# A helical minibinder against a Peronosporaceae Tkl kinase

A tryptophan in a loop is the landmark of this site on the Tkl protein kinase from Peronosporaceae. Beside it lies a helical surface of hydrophobic side chains edged with acids and histidines. All structures and binding outcomes described here were computed, and none was measured.

Target sequence: MTAGVGTRRWMAPEVMMGKRYDTSADIFSFGVVLSELDSHQPPYARVIEFMTSESGEKVTETRLAEMVATGRIRIEFSSKAPAALVNLGLACVNLDSRARPSASEVHYELEKILRKYQKYTL

Starting 68-residue minibinder: MKEMLEILKLANKVAREMERFAYGYIPKNEKIFEKVAEALEKLGKEYKNFKEFLKALPKELDEIFKEQ

A model of the two together, with the target as the first chain:
């Protein structure tokens, strides 16, 4: 949970490229946070570990950002994550910022997931 | 199962605040997710046990959102 937060892995790729920041960039950042909370790992930890073991070289943050921006990698979820949560997170990190859900849609979907989970755990 | 419930509650807390920012009730702060990311790093170093991490995180988030 510690590696990567001192870097800008939470940042939408269009913002990293200096384009206009708006609320859709916040949606991307939320998706990244969601993956961190679910996985108990810094964003992209599995891909970074795999690439490191294959090449023996550290994956630079610049290389990572490039792979995110081109769609070669994406946020990771645990095997225990509900499908609805995974689908929401992946929608949040859509490379097309116009295709991302609104803040209200994100909150609404999370409320639905939470209520369903509370029903089965209580 | 109980850890997932706590994860969902925390995610919902952040989503609710993000929605408030989107509606303009609080001055837009482009650094809100930078602060959230910093809190995740700080608590991850401080609490290696995930349950303790989950217990500490709500207080840190409250401080972040209060500053706005």
């Amino acid at each position: 949970m510690t590696a990567g937060v001192g870097t800008r892995r939470w940042m939408a790729p269009e913002v990293m490229m200096g384009k206009r920041y708006d609320t859709s960039a916040d949606i991307f950042s939320f998706g990244v946070v969601l993956s961190e909370l679910d996985s108990h790992q810094p964003p992209y930890a599995r891909v970074i570990e795999f690439m490191t073991s294959e090449s023996g070289e550290k994956v630079t943050e610049t290389r990572l950002a490039e792979m995110v921006a081109t769609g070669r990698i994406r946020i990771e979820f645990s095997s225990k994550a509900p499908a609805a949560l995974v689908n929401l997170g992946l929608a949040c990190v859509n490379l097309d910022s116009r295709a991302r859900p609104s803040a209200s849609e994100v909150h609404y979907e999370l409320e639905k997931i939470l209520r369903k989970y509370q029903k089965y755990t209580l | 199962m109980k850890e997932m419930l706590e994860i969902l509650k925390l995610a919902n807390k952040v989503a609710r605040e993000m929605e408030r920012f989107a509606y303009g009730y609080i001055p837009k702060n482009e650094k809100i997710f930078e602060k959230v990311a910093e809190a995740l790093e700080k608590l991850g170093k401080e609490y290696k046990n995930f349950k303790e991490f989950l217990k500490a995180l709500p207080k840190e988030l409250d401080e972040i959102f209060k500053e706005q």

The binder's first helix ran from target Tyr117 past Phe30 to Ser104. Its second helix covered the tryptophan, Trp10, and Val33, while its third reached target His40. Each step made substitutions in the binder and was compared with the working design, the best one up to that point.

## The edges of the interface

Step 1 combined Leu8 to Ile with Glu30 to Gln, and predicted binding was about the same. Ile8 kept target Ile113, Leu114 and Tyr117 but no longer reached Leu85. Gln30 left target Tyr21 for Trp10 and hydrogen-bonded to Asp26 and Ser29. Neither substitution was kept.

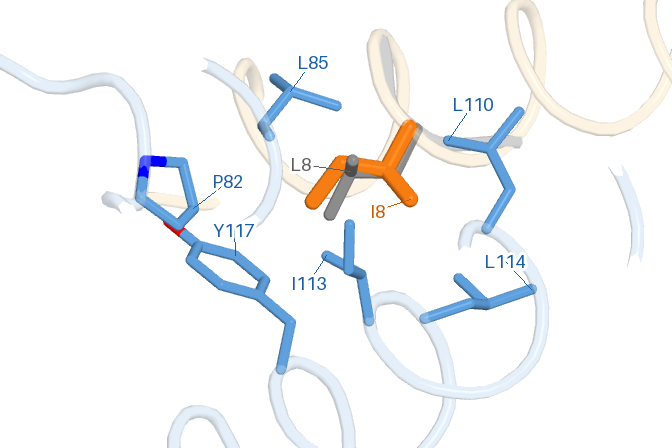
Leu8 to Ile near target Leu85, Ile113, Leu114 and Tyr117, with the old side chain gray, the new one orange and target residues blue. Dashes in these pictures mark polar contacts in a single prediction; the description keeps to bonds found in a majority of the models.

In step 2, Glu41 to Asp also made little difference in silico. The glutamate had only grazed target Val5 and Gly6, and the shorter acid rested against Gly4. One light loop contact apparently served as well as another, and Glu41 stayed.

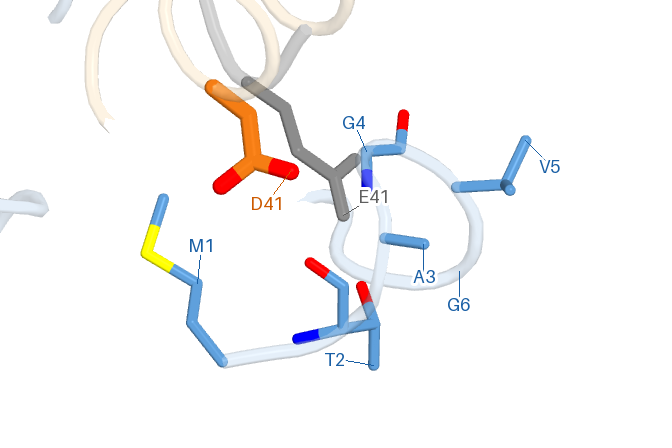
Glu41 to Asp beside target Gly4, Val5 and Gly6.

Phe50 to Ser, in step 3, outperformed the starting design in silico. Both side chains touched target His40, but with serine the backbone of binder Tyr47 also hydrogen-bonded to that histidine. Removing the bulky ring may have let the preceding loop settle closer. Ser50 entered the working design.

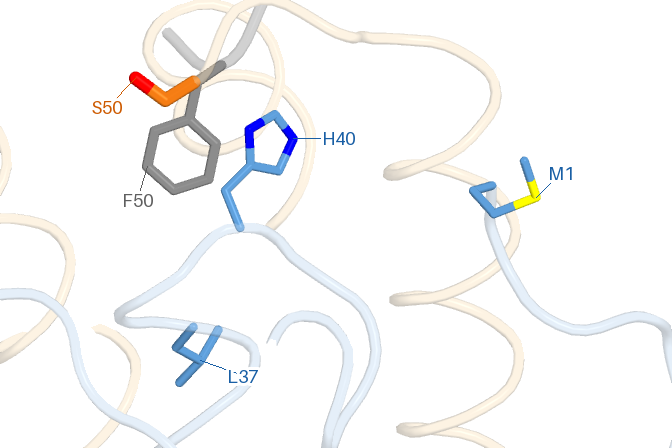
Phe50 to Ser near target Leu37 and His40.

## The surface around target Val33 and Leu37

Step 4 paired Ile7 to Lys with Leu40 to Arg and was predicted to bind far worse. Ile7 had lain against target Leu37 and Asp38, and Leu40 against Val33 and Glu36. The variant could not be placed reliably on the target, so its contacts offered no explanation. It was discarded.

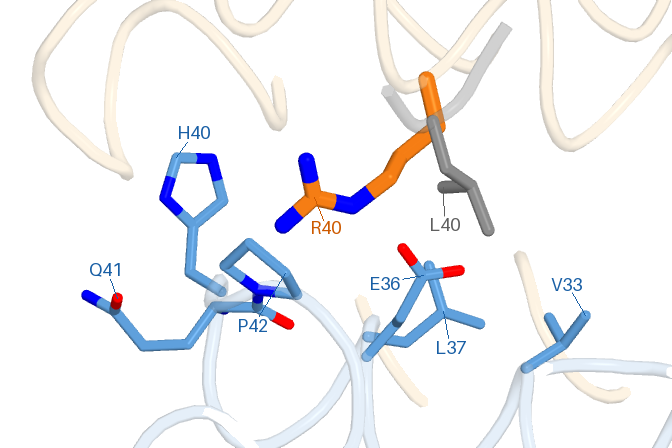
Leu40 to Arg, with target Val33, Glu36, Leu37 and His40.

Step 5 tested Leu40 to Arg alone, and it too underperformed badly in silico. The arginine formed a salt bridge with target Glu36 and touched Trp10 and Pro42, but gave up Val33. Binder Phe33 and Glu34 lost target Trp10, and the Tyr47 hydrogen bond disappeared. The ion pair probably could not pay for the disturbed hydrophobic packing, and Leu40 remained.

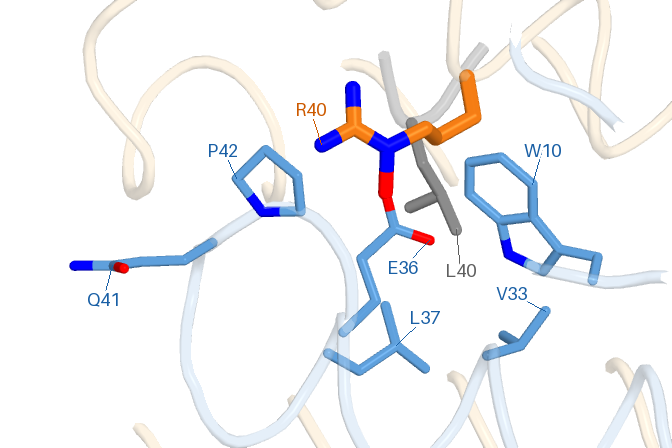
Leu40 to Arg among target Trp10, Val33, Glu36 and Pro42.

With Phe33 to Ala in step 6, predicted binding hardly changed. Alanine lost the ring's contacts with target Trp10 and Val33 but stayed near Asp26, Ser29 and Phe30. The backbone of binder residues 32 to 34 now hydrogen-bonded to target Asp26, which may have compensated. Phe33 was retained.

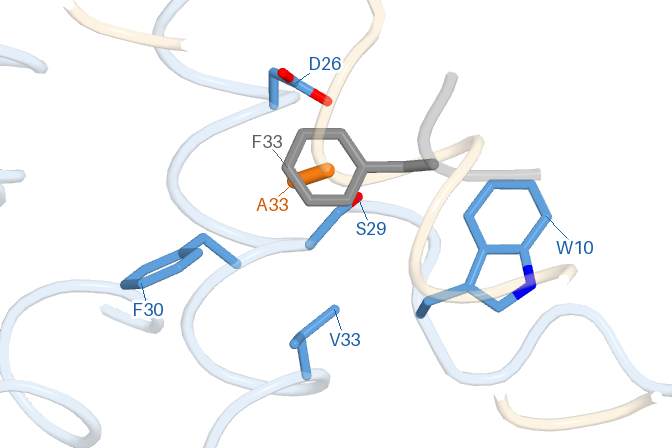
Phe33 to Ala, facing target Trp10, Asp26, Ser29, Phe30 and Val33.

Step 7, Ile7 to Lys with Tyr25 to Met, came out level with the working design in silico. Lys7 gave up target Leu37 but hydrogen-bonded to the Asp38 backbone, perhaps an even trade. Position 25 made no lasting target contact with either side chain. The pair was not adopted.

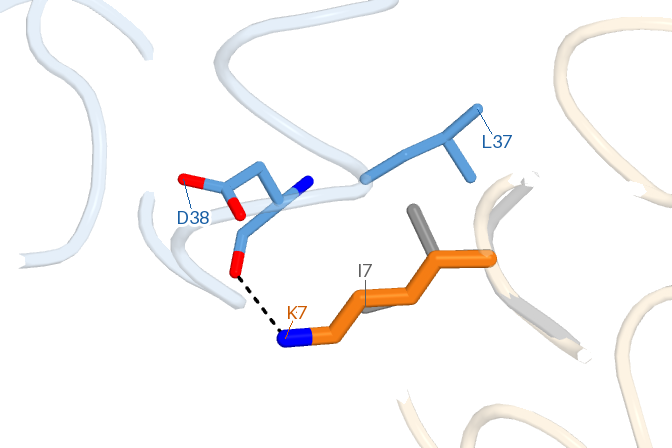
Ile7 to Lys beside target Leu37 and Asp38.

## The first helix and the tryptophan loop

Leu8 to Ile and Asn12 to Tyr, made together in step 8, were predicted to bind about as well as the working design. Ile8 again lost target Leu85. Tyr12 kept the asparagine's hydrogen bond to target His107 and dropped the one to Glu111, lying instead against His107, Leu110, Glu111 and Leu114. Broader packing may have offset the losses, but neither change went forward.

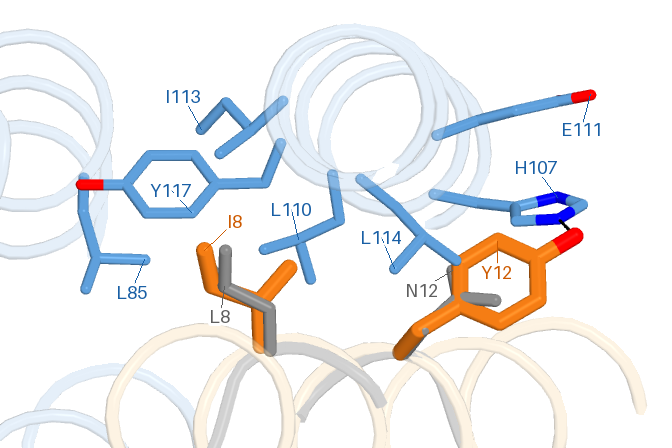
Asn12 to Tyr and Leu8 to Ile along target Leu85, His107, Leu110, Glu111 and Leu114.

Step 9 brought Met18 to Phe and Glu41 to Leu, and the pair underperformed in silico. The flexible methionine had fitted among target Asp26, Ile27, Phe30, Ala103 and Val106, whereas the rigid ring missed Phe30 and Val106. Leu41 exchanged a hydrogen bond to the target Val5 backbone for contact with Trp10. Either substitution could have been responsible, and both were dropped.

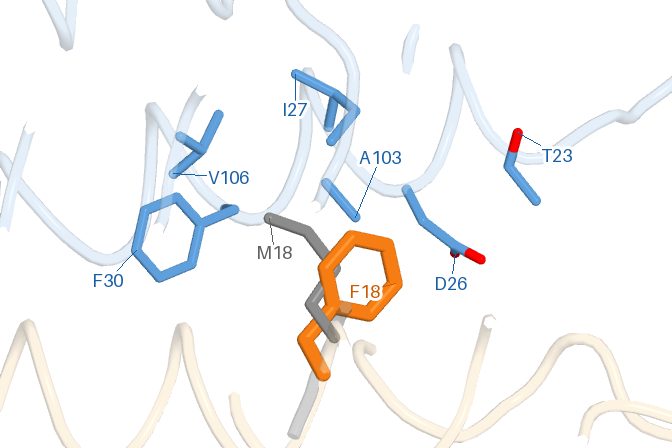
Met18 to Phe among target Asp26, Ile27, Phe30, Ala103 and Val106.

For step 10, Glu34 to Asn with Glu41 to Asp, the prediction was worse binding. Asn34 still touched target Trp10, while Asp41 lost the Val5 hydrogen bond and found no stable partner. Asp41 had been tolerated in step 2, which casts some suspicion on asparagine, a poor helix former, although it was never tested alone. The working design was unchanged.

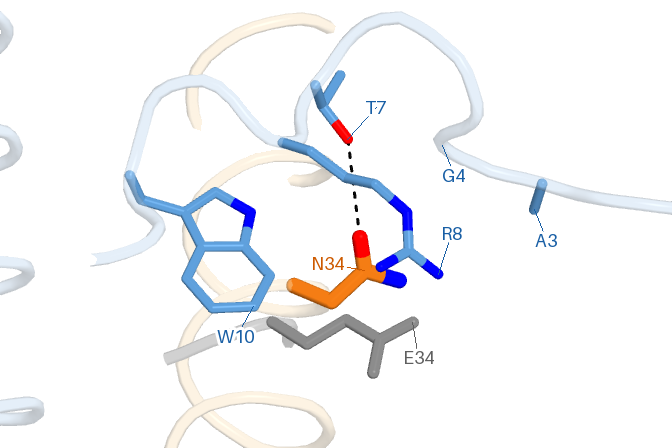
Glu34 to Asn near target Thr7, Arg8 and Trp10.

## Target His40 and the second helix

Step 11 combined Glu34 to Ser with Ser50 to Gln and was predicted to bind better. Ser34 remained against target Trp10. The longer Gln50 kept target His40 and hydrogen-bonded to Lys80 and to the backbone of Leu37 and Asp38, where a helix ends and carbonyls are typically free to accept an amide's hydrogens. The backbone of binder Lys48 also bonded to His40, and binder Pro27 met target Tyr21 and Asp22, though binder Tyr23 lost its bond to Ser104. Both substitutions were carried forward.

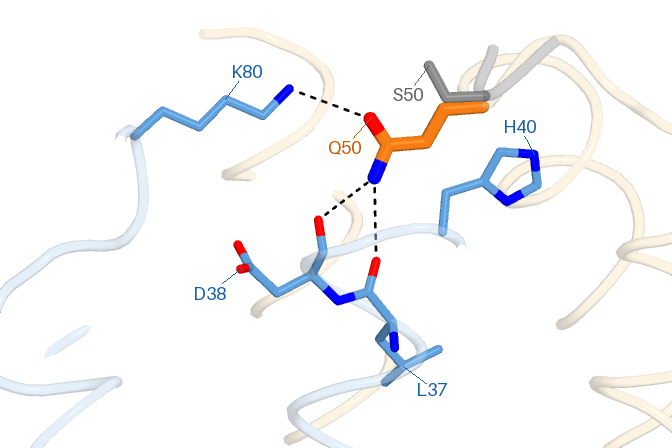
Ser50 to Gln with target Leu37, Asp38, His40 and Lys80.

Ala37 to Pro with Leu40 to Arg, in step 12, underperformed by a wide margin in silico. Pro37 touched target Val33 as well as Trp10. Arg40 made its salt bridge to target Glu36 and hydrogen-bonded to the Glu36 and His40 backbone, but again abandoned Val33, and binder Phe33 lost Trp10. The pattern resembled that of arginine alone, and the pair was rejected.

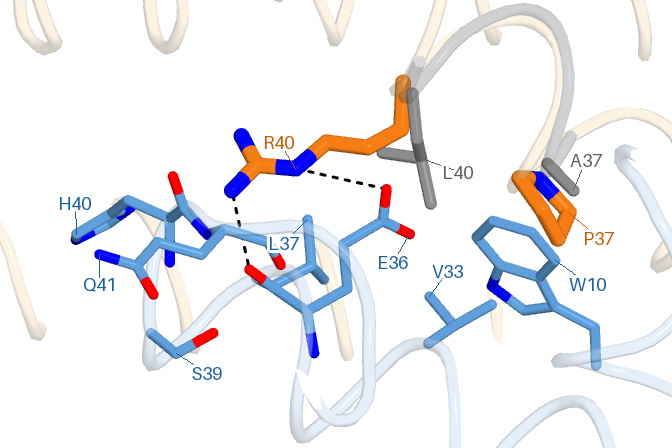
Leu40 to Arg and Ala37 to Pro, opposite target Trp10, Val33, Glu36 and His40.

## The amino terminus and the hydrophobic face

In step 13, Met1 to Ile was predicted to bind worse. Methionine had only brushed target Tyr117, and isoleucine brushed Tyr117 and Thr121. Far away, binder Pro27 lost target Tyr21 and Asp22, while binder Tyr23 regained Ser104. The local contacts did not account for the result, and Met1 stayed.

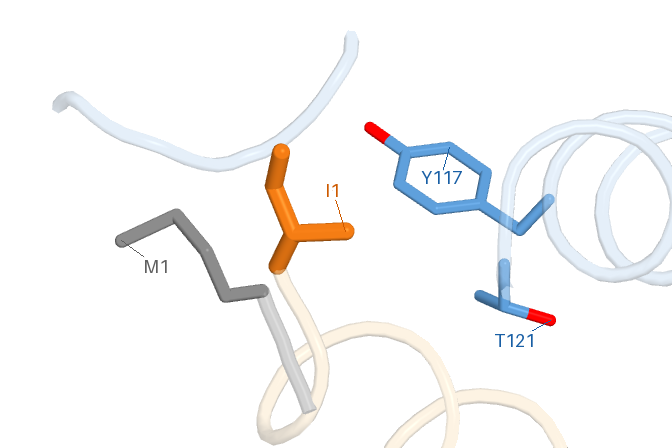
Met1 to Ile near target Tyr117 and Thr121.

Step 14 took Ala37 to Pro by itself, which underperformed in silico. Proline touched target Trp10 as alanine had, but binder Phe33, a turn away, lost Trp10 and Val33. Proline lacks the amide hydrogen that a helix needs, so it plausibly distorted this stretch. Ala37 was kept.

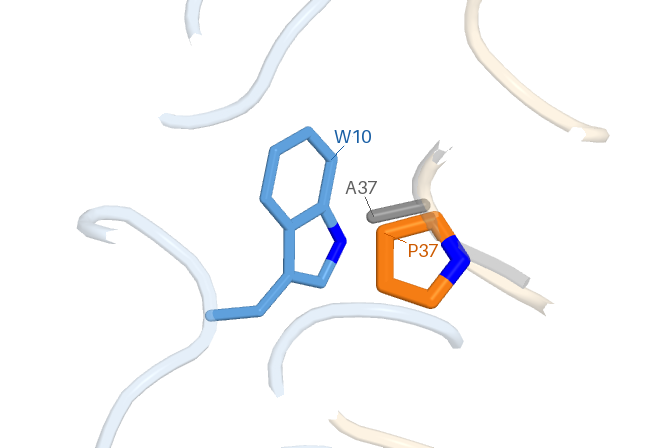
Ala37 to Pro against target Trp10.

Leu10 to Ile, in step 15, outperformed the working design in silico. The leucine had scarcely reached target Leu37, whereas isoleucine made firm contact with it. Branching closer to the backbone probably put hydrophobic bulk where Leu37 could meet it. Ile10 joined the working design.

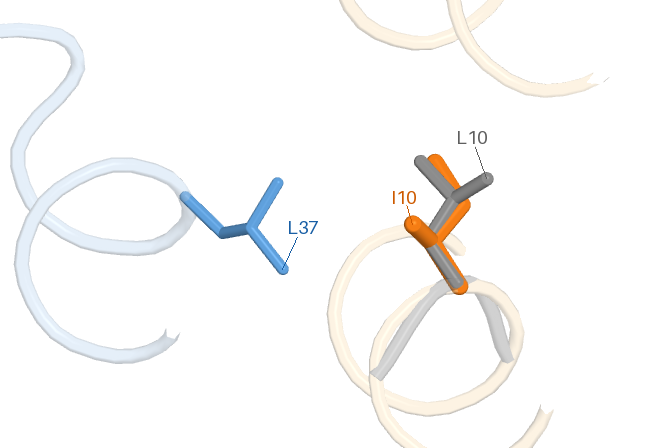
Leu10 to Ile beside target Leu37.

## Target Leu37, Asp38 and their neighbors

Step 16 tried Ile7 to Lys alone, and it was predicted to bind worse. Lys7 preserved the isoleucine's contact with target Leu37 and added both a salt bridge and a backbone hydrogen bond at Asp38. However, binder Gln50 lost its bonds to the Leu37 and Asp38 backbone. The two side chains may have competed, which would fit the tolerance of lysine in step 7, before Gln50 was present. Ile7 remained.

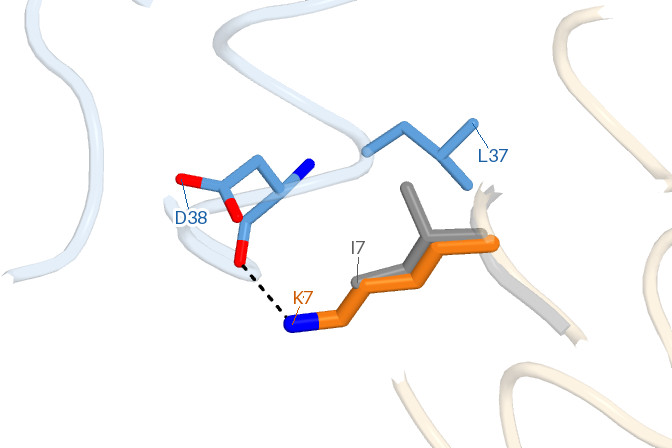
Ile7 to Lys at target Leu37 and Asp38.

Gln50 to Phe restored the original residue in step 17 and underperformed in silico. The ring touched target His40 but could not hydrogen-bond to the Leu37 and Asp38 backbone, and binder Tyr47 and Lys48 lost their bonds to His40. As in step 3, a polar side chain seemed to suit this corner better. Gln50 was retained.

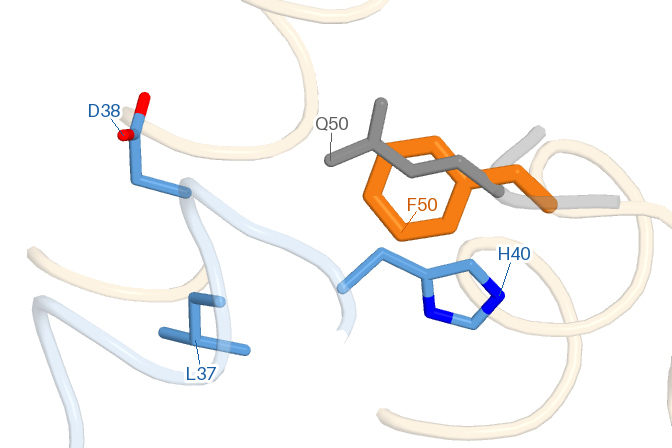
Gln50 to Phe near target Leu37, Asp38 and His40.

Step 18 reverted Ser34 to Glu, with no appreciable change in predicted binding. Both residues touched target Trp10. Binder Lys28 and Glu30 gained target Tyr21, while binder Asn29 lost a hydrogen bond to Asp26. This suggested that Gln50 had supplied most of the gain in step 11. Ser34 stayed in place.

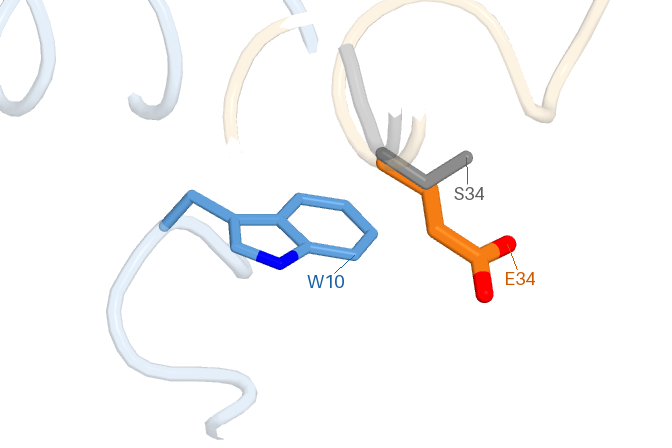
Ser34 to Glu against target Trp10.

Step 19 applied Ile7 to Lys and Leu40 to Arg to the current working design, and predicted binding was far worse. Lys7 hydrogen-bonded to the target Asp38 backbone and Arg40 paired with Glu36. Yet binder Arg40 and Phe33 both lost target Val33, Ser34 lost Trp10, and Tyr47 lost its bond to His40. Polar gains again seemed a poor exchange for packing, and the pair was discarded.

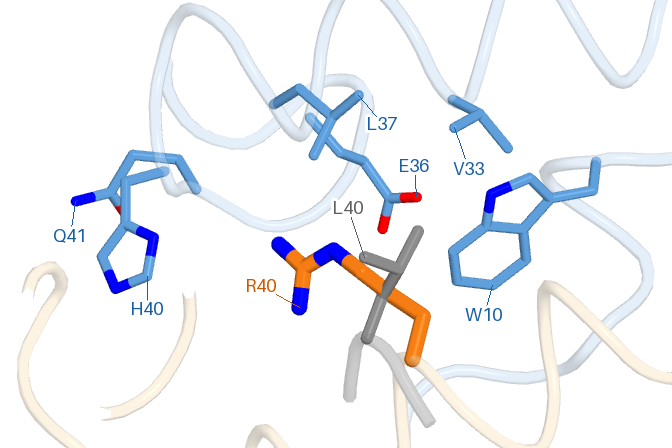
Leu40 to Arg among target Trp10, Val33, Glu36 and His40.

## What the target asks of a binder

The best design overall came from step 15, carrying Ile10, Ser34 and Gln50. It was predicted to bind far better than the starting design, and its interface was modelled with confidence.

Final sequence: MKEMLEILKIANKVAREMERFAYGYIPKNEKIFSKVAEALEKLGKEYKNQKEFLKALPKELDEIFKEQ

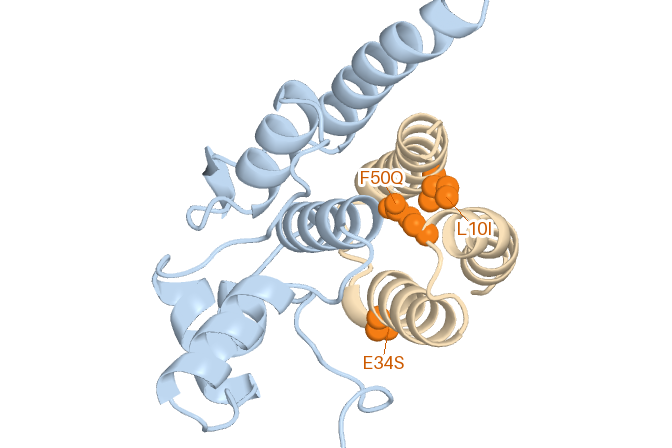
The final complex, with the target pale blue, the binder pale orange and side chains that differ from the start as orange spheres.

The predictions favor a first helix with a hydrophobic face: binder Ile7 and Ile10 on target Leu37, Leu8 near Leu85 and Tyr117, and Val14, Ala15 and Met18 around Phe30. Binder Asn12 and Glu19 add hydrogen bonds around target His107. Much of this face was never varied, so its role rests on modelled contacts.

On the second helix, the predictions favor Leu40 against target Val33 and a small, helix-compatible Ala37 against Trp10. Position 34 accepts serine or glutamate, and even the well-connected Phe33 can give way to alanine. At position 50 they favor a polar side chain, with glutamine long enough to reach the target backbone at Leu37 and Asp38.

They argue most strongly against arginine at binder position 40, and also against proline at 37, phenylalanine at 50, isoleucine at 1, and lysine at 7 alongside Gln50. Target Glu36 and Asp38 invite salt bridges, but in these models no such bridge made up for the contacts lost around it.